Client: Which surface of the target, a cupin domain-containing protein, does this antibody Fv cover?

Target: MIIRDLAECPVTDARDGTHLCELLHPSHFSGGVGVRFSLAHAYLEPGEVSYSHRLTGSHEVYYILSGTGVMHIGGETEPVCAGQAVYIPVGAVQYIENTGVERLIFLAIVDPMWVADGDERVG

Starting Fv: VH: QVQLVQSGAEVKKPGASVKVSCKAFGYTFTYYSIHWVRQAPGQGLEWVGWIFPIIAITNYAQKFQGRVTMTRDTSISTAYMELSRLRSDDTAVYYCARADPEYGSLDIWGQGTMVTVSS VL: DIQMTQSPSSVSASVGDRVTIACRASESIDNELNWYQQRPGKAPQLLIYAADKLASGVPSRFSGSGSGTDFTLTINSLQPEDFATYYCQQTFGNPRTFGGGTKLEIK

The two are predicted to dock like this:
Amino acid sequence: MIIRDLAECPVTDARDGTHLCELLHPSHFSGGVGVRFSLAHAYLEPGEVSYSHRLTGSHEVYYILSGTGVMHIGGETEPVCAGQAVYIPVGAVQYIENTGVERLIFLAIVDPMWVADGDERVG
Amino acid sequence: QVQLVQSGAEVKKPGASVKVSCKAFGYTFTYYSIHWVRQAPGQGLEWVGWIFPIIAITNYAQKFQGRVTMTRDTSISTAYMELSRLRSDDTAVYYCARADPEYGSLDIWGQGTMVTVSS
Amino acid sequence: DIQMTQSPSSVSASVGDRVTIACRASESIDNELNWYQQRPGKAPQLLIYAADKLASGVPSRFSGSGSGTDFTLTINSLQPEDFATYYCQQTFGNPRTFGGGTKLEIK
């Protein structure tokens, strides 16, 4: 049984400028976890904006846990809030901003799993 | 033990093709990109491209676009680089290397494969 | 493409010396800079990743620094096994370009 606790997951700054930790990434387990995707817990402080980037070989889903913000995908713009899932297609240029007064917290699901070679910053 | 083992040296004529293999041991092959880097005699390192084996997504240096094809066989944990329409200036040692998923650094290298192109 | 310029192209030094090697990127690459060591007749080996992090098994006499466009590899108290060629490589963009190399020779 594999349980990952957020309280024991070190937070780092991602290439896109979000504060995140990888809760589940297949490469972190010697026996594997049987899935192809990775799961990260990410947040932005009020007023922060992620850098524009794209995943060249992976789909991405954000699930908003808390807070409010604005999602930008390929020139489309929509407000987002807790309880929403956001699909980001392969190759789409995207960034997200925290327009609220509290932390914008979301899960990032990347399928296939996130790897540095597949993540391009666009600006 | 984590290692990459490449196929043996090749001698080719101009206009031919070469296919170099790179077999992975000691880690889950599909979780790491494989990069190909070449080095002409007495020269520096030149990046050729990478393949991410789980879905066979590739990226090639523009110089090789149209002449290089990177593939893999996940059932035998092996990556391949094929270079076509060979010229004498393609004479080099060709390395495969594994990229760390987080940093993209080439942390494990194969022993290299000498490809000689001569008339 | 992001161009990587190394300097000097070669340097002569004695065992025990301190040596610095520079690498400049044509545009900001944040901290996405690796250093490799290549001994004659051998495959390259990773020394430094993310500008300043030592790869596993690398002696502490090696260190890296810099961010943005200007990066430095420092070797303190050279040992006989350190006479090799050193390459920087950026991983910020594709292609993953290398510097031209710096050959470190025994004086």

Consultant: It covers loops, short helices and strands around target Asp117, which meets heavy Ser33, His35 and Trp50 and light Arg96. Numbering is sequential along each chain. All structures and outcomes here are computed, not measured.

Client: What does asparagine in place of heavy Ala99 do?

Consultant: It is predicted to be strongly deleterious. The CDR-H3 alanine grazes target Asp117, and with asparagine no reliable complex emerges. There may be little room for a larger side chain.

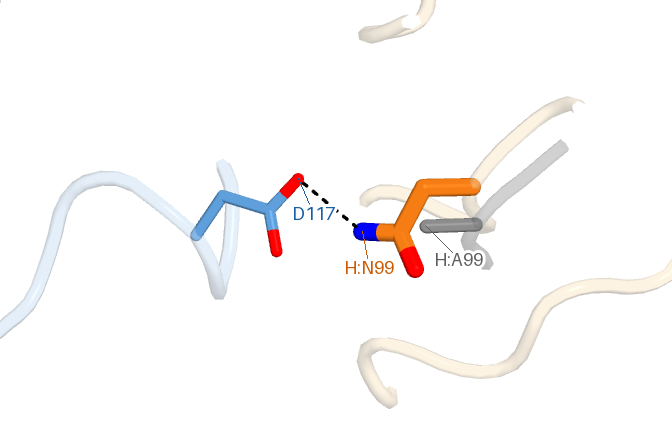
Asparagine in place of heavy Ala99 beside target Asp117, with the old side chain gray, the new one orange and the target blue. Throughout, dashed lines are the polar contacts of just the one model drawn; some don't hold up in repeat predictions, and the text doesn't count them.

Client: And leucine in place of heavy Ile57?

Consultant: That is predicted to improve binding, and the design becomes the parent sequence. In CDR-H2, isoleucine rests against target Gly57, while leucine also reaches Thr56, perhaps because it branches farther from the backbone.

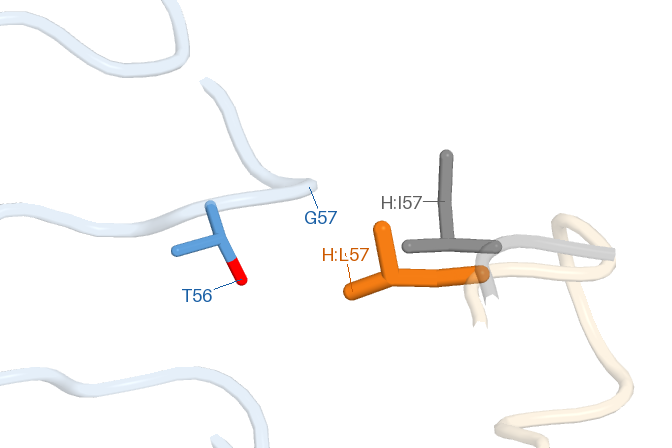
Leucine in place of heavy Ile57, with target Thr56 and Gly57.

Client: What about arginine in place of heavy Ser33?

Consultant: It is predicted to impair binding severely. The CDR-H1 serine hydrogen-bonds to target Asp117, whereas the arginine design has no dependable placement. Its bulk probably outweighs any attraction to the carboxylate.

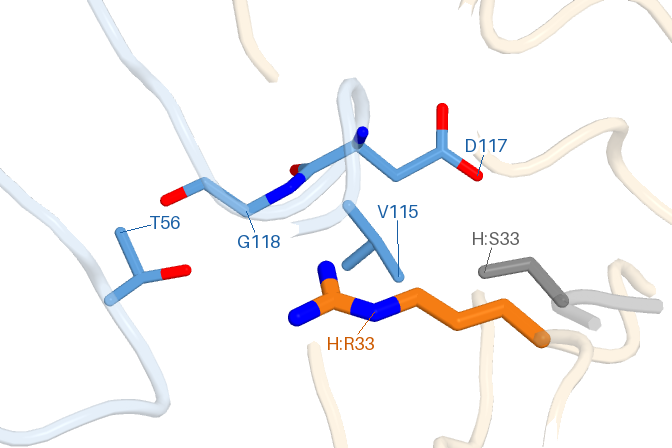
Arginine in place of heavy Ser33, with target Val115 and Asp117.

Client: And arginine in place of heavy Trp50?

Consultant: This too is predicted to be strongly deleterious. The CDR-H2 tryptophan lies against target Asp117, and with arginine the bound arrangement is uncertain. A flexible charged chain seems a poor replacement for that broad ring.

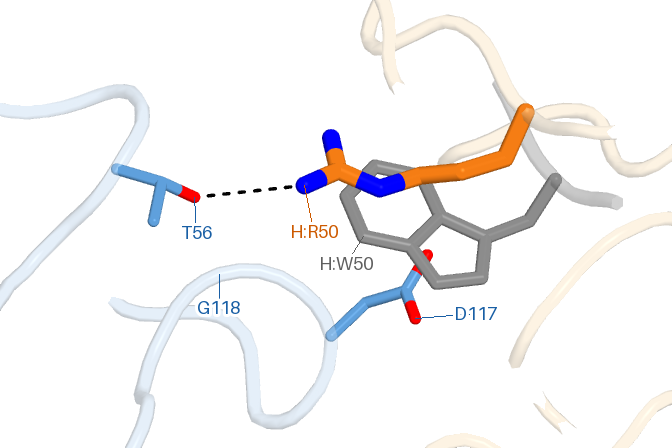
Arginine in place of heavy Trp50, with target Thr56 and Asp117.

Client: Suppose we combine glycine in place of heavy Ala99, asparagine in place of light Phe92 and aspartate in place of light Asn94?

Consultant: Together they are predicted to impair binding greatly. In the parent sequence, the alanine skims target Asp117, while in CDR-L3 the phenylalanine leans on target Arg121 and the asparagine brushes Glu120. The new design gives no credible complex, and no single substitution can be blamed.

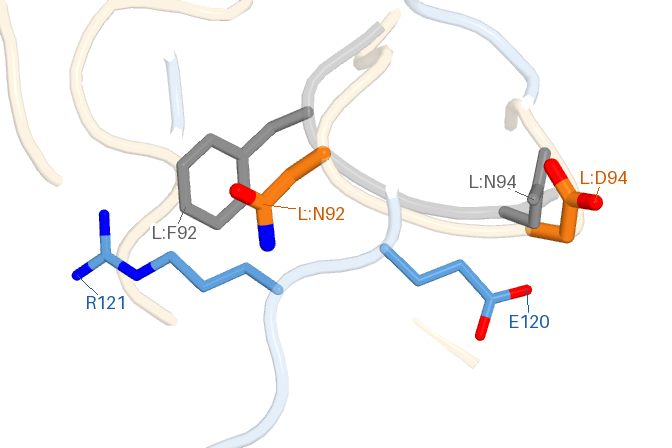
Asparagine in place of light Phe92 and aspartate in place of light Asn94, with target Glu120 and Arg121.

Client: How does phenylalanine in place of heavy Glu102 fare?

Consultant: It is predicted to be beneficial and is carried forward. The CDR-H3 glutamate hardly reaches target Trp114 and Ala116, but phenylalanine settles against target Glu22, His25, His28 and Trp114. This largely aromatic patch plausibly suits a ring better than another acid.

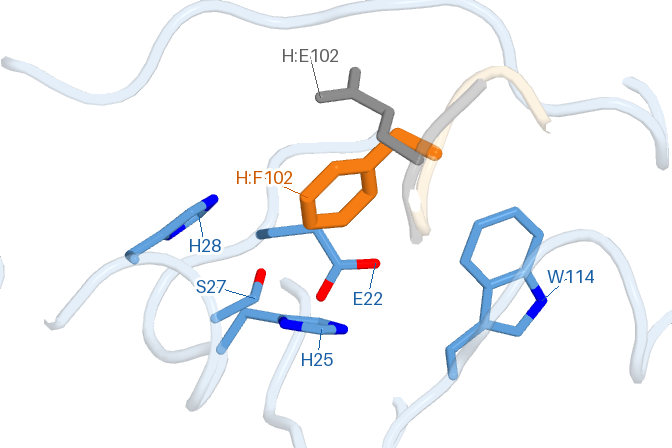
Phenylalanine in place of heavy Glu102, with target Glu22, His25, His28 and Trp114.

Client: What of tryptophan in place of heavy Phe52, isoleucine in place of heavy Gly104 and tyrosine in place of light Asn94?

Consultant: The set is predicted to improve binding and joins the parent sequence. Tryptophan extends the old contact with target Val115 to Pro112 and Met113. In CDR-H3, isoleucine covers target Ala116 and Asp117, where glycine only grazed Ala116, and tyrosine hydrogen-bonds to the Asp117 backbone.

Elsewhere, heavy Trp50 gains a hydrogen bond to Asp117, and target Arg121 gains a salt bridge from light Glu32 and a hydrogen bond from the light Phe92 backbone. Heavy Leu57 loses its packing against target Gly57. Fuller packing overall may explain the gain, but the credit belongs to the set.

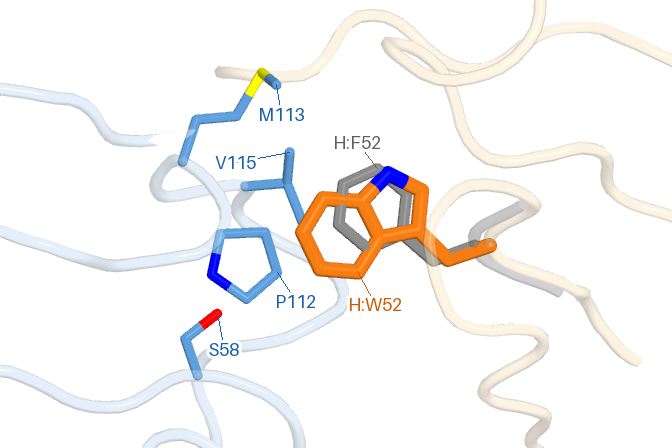
Tryptophan in place of heavy Phe52, with target Pro112, Met113 and Val115.

Client: And glutamate in place of light Asp30?

Consultant: It is predicted to be neutral, so aspartate stays. The CDR-L1 aspartate has no consistent partner, while the longer glutamate forms a salt bridge with target Arg121. That may add little because light Glu32 already pairs with this arginine.

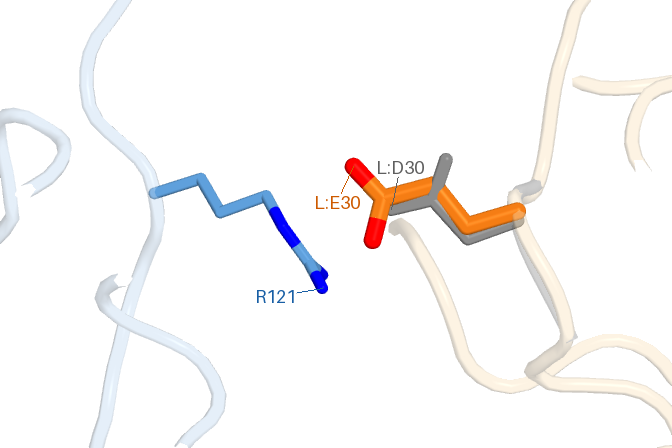
Glutamate in place of light Asp30, with target Arg121.

Client: What happens with tyrosine in place of heavy Ile104?

Consultant: It is predicted to impair binding. Tyrosine hydrogen-bonds to target Arg15 and the Ala116 backbone, but gives up isoleucine's packing against Asp117. The hydrogen bond from heavy Trp50 to Asp117 disappears, as does the bridge from light Glu32 to target Arg121, and the light Phe92 backbone switches from Arg121 to Arg15. The ring seems to unsettle its neighbours.

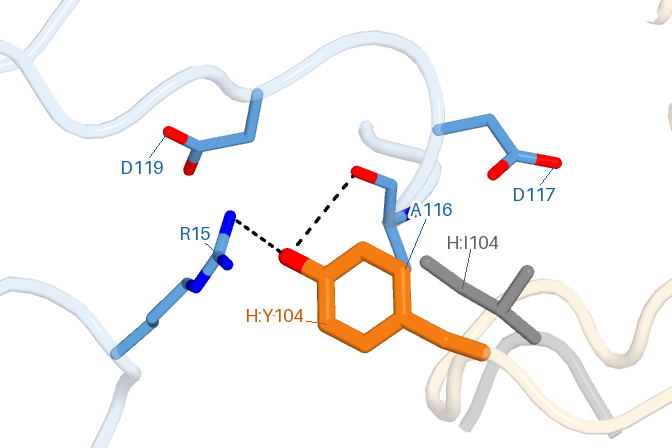
Tyrosine in place of heavy Ile104, with target Arg15, Ala116 and Asp117.

Client: And aspartate in place of heavy Ala99?

Consultant: That is predicted to be highly deleterious. Alanine's faint contact with target Asp117 gives way to an unreliable complex. As with asparagine, crowding is plausible, here perhaps compounded by repulsion between acids.

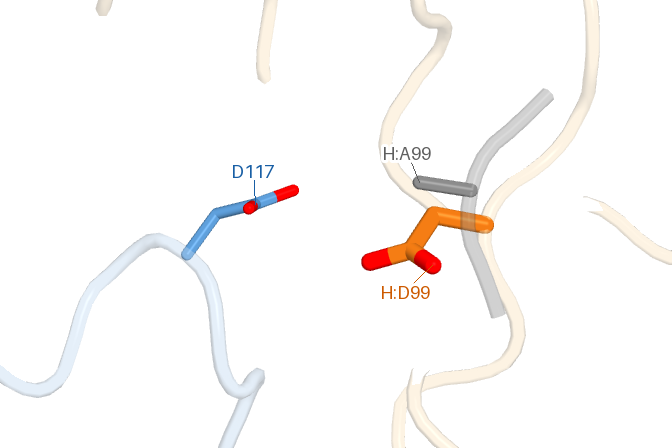
Aspartate in place of heavy Ala99, with target Asp117.

Client: What about threonine in place of heavy Ser33?

Consultant: Threonine is predicted to be beneficial and enters the parent sequence. It keeps serine's hydrogen bond to target Asp117 and also presses against that residue, suggesting that the extra methyl fills a small gap.

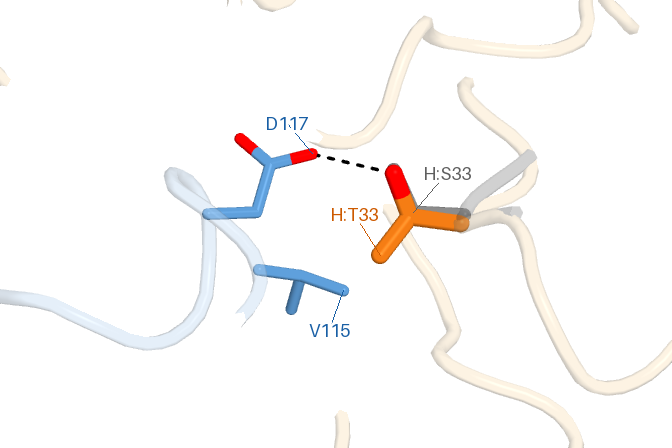
Threonine in place of heavy Ser33, with target Val115 and Asp117.

Client: How about leucine in place of Tyr31, valine in place of Ile55 and glycine in place of Ile104, all on the heavy chain?

Consultant: This design is predicted to impair binding. In CDR-H1, leucine keeps contact with target Pro26, Ser27 and Met113 but loses Gly32. In CDR-H2, valine keeps target Pro112 but loses Gly57, which heavy Trp52 picks up. Glycine scarcely meets target Ala116 and Asp117. Heavy Trp50 also loses its hydrogen bond, and heavy Pro101 its contact with target Val115. The smaller side chains probably loosen the fit, though their effects cannot be separated.

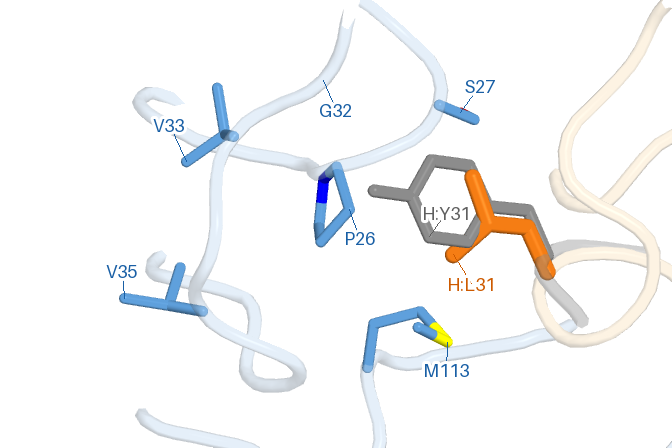
Leucine in place of heavy Tyr31, with target Pro26, Ser27, Gly32 and Met113.

Client: What does glutamate in place of light Arg96 do?

Consultant: It is predicted to be deleterious. The CDR-L3 arginine forms a salt bridge with target Asp117, despite lying near target Arg15. Glutamate instead puts a negative charge beside Asp117, which gains a hydrogen bond from light Tyr94 but loses that from heavy Trp50. Trading attraction for repulsion is the likely cost.

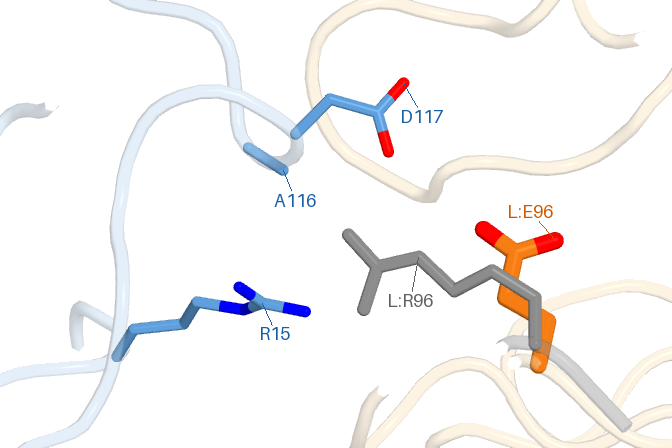
Glutamate in place of light Arg96, with target Arg15 and Asp117.

Client: And asparagine in place of heavy Ile104?

Consultant: It is predicted to impair binding. Asparagine still touches target Ala116, but swaps packing against Asp117 for a hydrogen bond to its backbone. Light Asp30 gains a bridge to target Arg121, while heavy Trp50 loses its hydrogen bond and light Phe92 switches partners, both as with tyrosine. Nonpolar packing appears worth more here than added polar contacts.

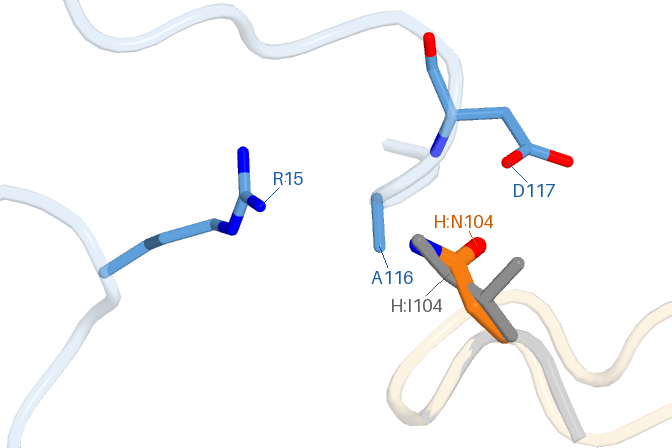
Asparagine in place of heavy Ile104, with target Arg15, Ala116 and Asp117.

Client: How does tyrosine in place of heavy Thr33 fare?

Consultant: It is predicted to be severely deleterious. The ring lies against target Val115 and Asp117 but lacks threonine's hydrogen bond. Heavy Ile55 loses contact with target Pro112, and light Glu32 and Phe92 lose their polar links to target Arg121. Like arginine, tyrosine is probably too large.

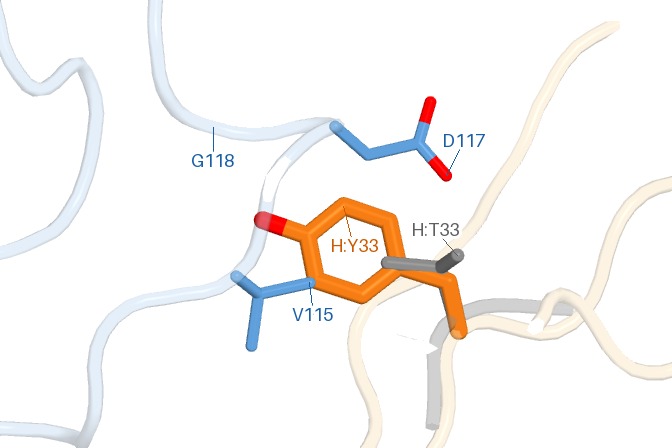
Tyrosine in place of heavy Thr33, with target Val115 and Asp117.

Client: And valine in place of Leu57, glutamate in place of Phe102 and glycine in place of Ile104, all heavy?

Consultant: The combination is predicted to be deleterious. Valine only brushes target Thr56 and Gly57, glutamate gives up the ring's packing around target Trp114, and glycine hardly reaches target Ala116 and Asp117. Heavy Trp50 again loses its hydrogen bond. Thinner packing is the likely cause, with each substitution's share unknown.

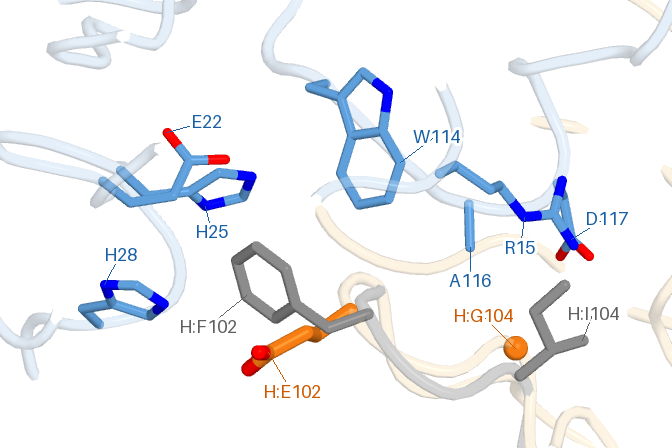
Glutamate in place of heavy Phe102 and glycine in place of heavy Ile104, with target His25, Trp114, Ala116 and Asp117.

Client: Which design comes out best?

Consultant: The one carrying heavy Thr33, Trp52, Leu57, Phe102 and Ile104 with light Tyr94. It is predicted to improve binding greatly over the start, and its interface is modelled with confidence.

Its sequence: VH: QVQLVQSGAEVKKPGASVKVSCKAFGYTFTYYTIHWVRQAPGQGLEWVGWIWPIIALTNYAQKFQGRVTMTRDTSISTAYMELSRLRSDDTAVYYCARADPFYISLDIWGQGTMVTVSS VL: DIQMTQSPSSVSASVGDRVTIACRASESIDNELNWYQQRPGKAPQLLIYAADKLASGVPSRFSGSGSGTDFTLTINSLQPEDFATYYCQQTFGYPRTFGGGTKLEIK

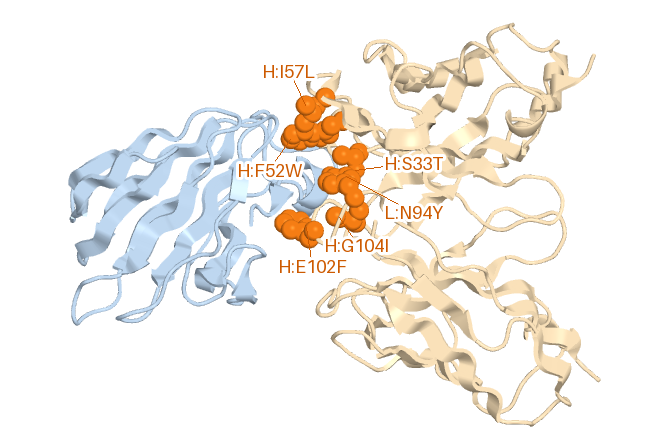
The whole final complex, with the target pale blue, the binder pale orange and side chains that differ from the start as orange spheres.

Client: So what does this target want from a binder?

Consultant: The predictions favor a snug enclosure for target Asp117: hydrogen bonds from heavy Thr33, His35 and Trp50, a positive charge at light 96, and nonpolar isoleucine at heavy 104. They also favor an aromatic ring at heavy 102 against the target's histidines and Trp114, and leucine at heavy 57. Heavy Trp52 and light Tyr94 have support only as part of a set. Target Arg15 and Arg121 pair with light Glu32, and an extra salt bridge from light 30 brings no clear gain.

They disfavor bulky residues at heavy 33, asparagine or aspartate at heavy 99, arginine at heavy 50, polar side chains at heavy 104, an acid at light 96, and trimming several packing residues at once.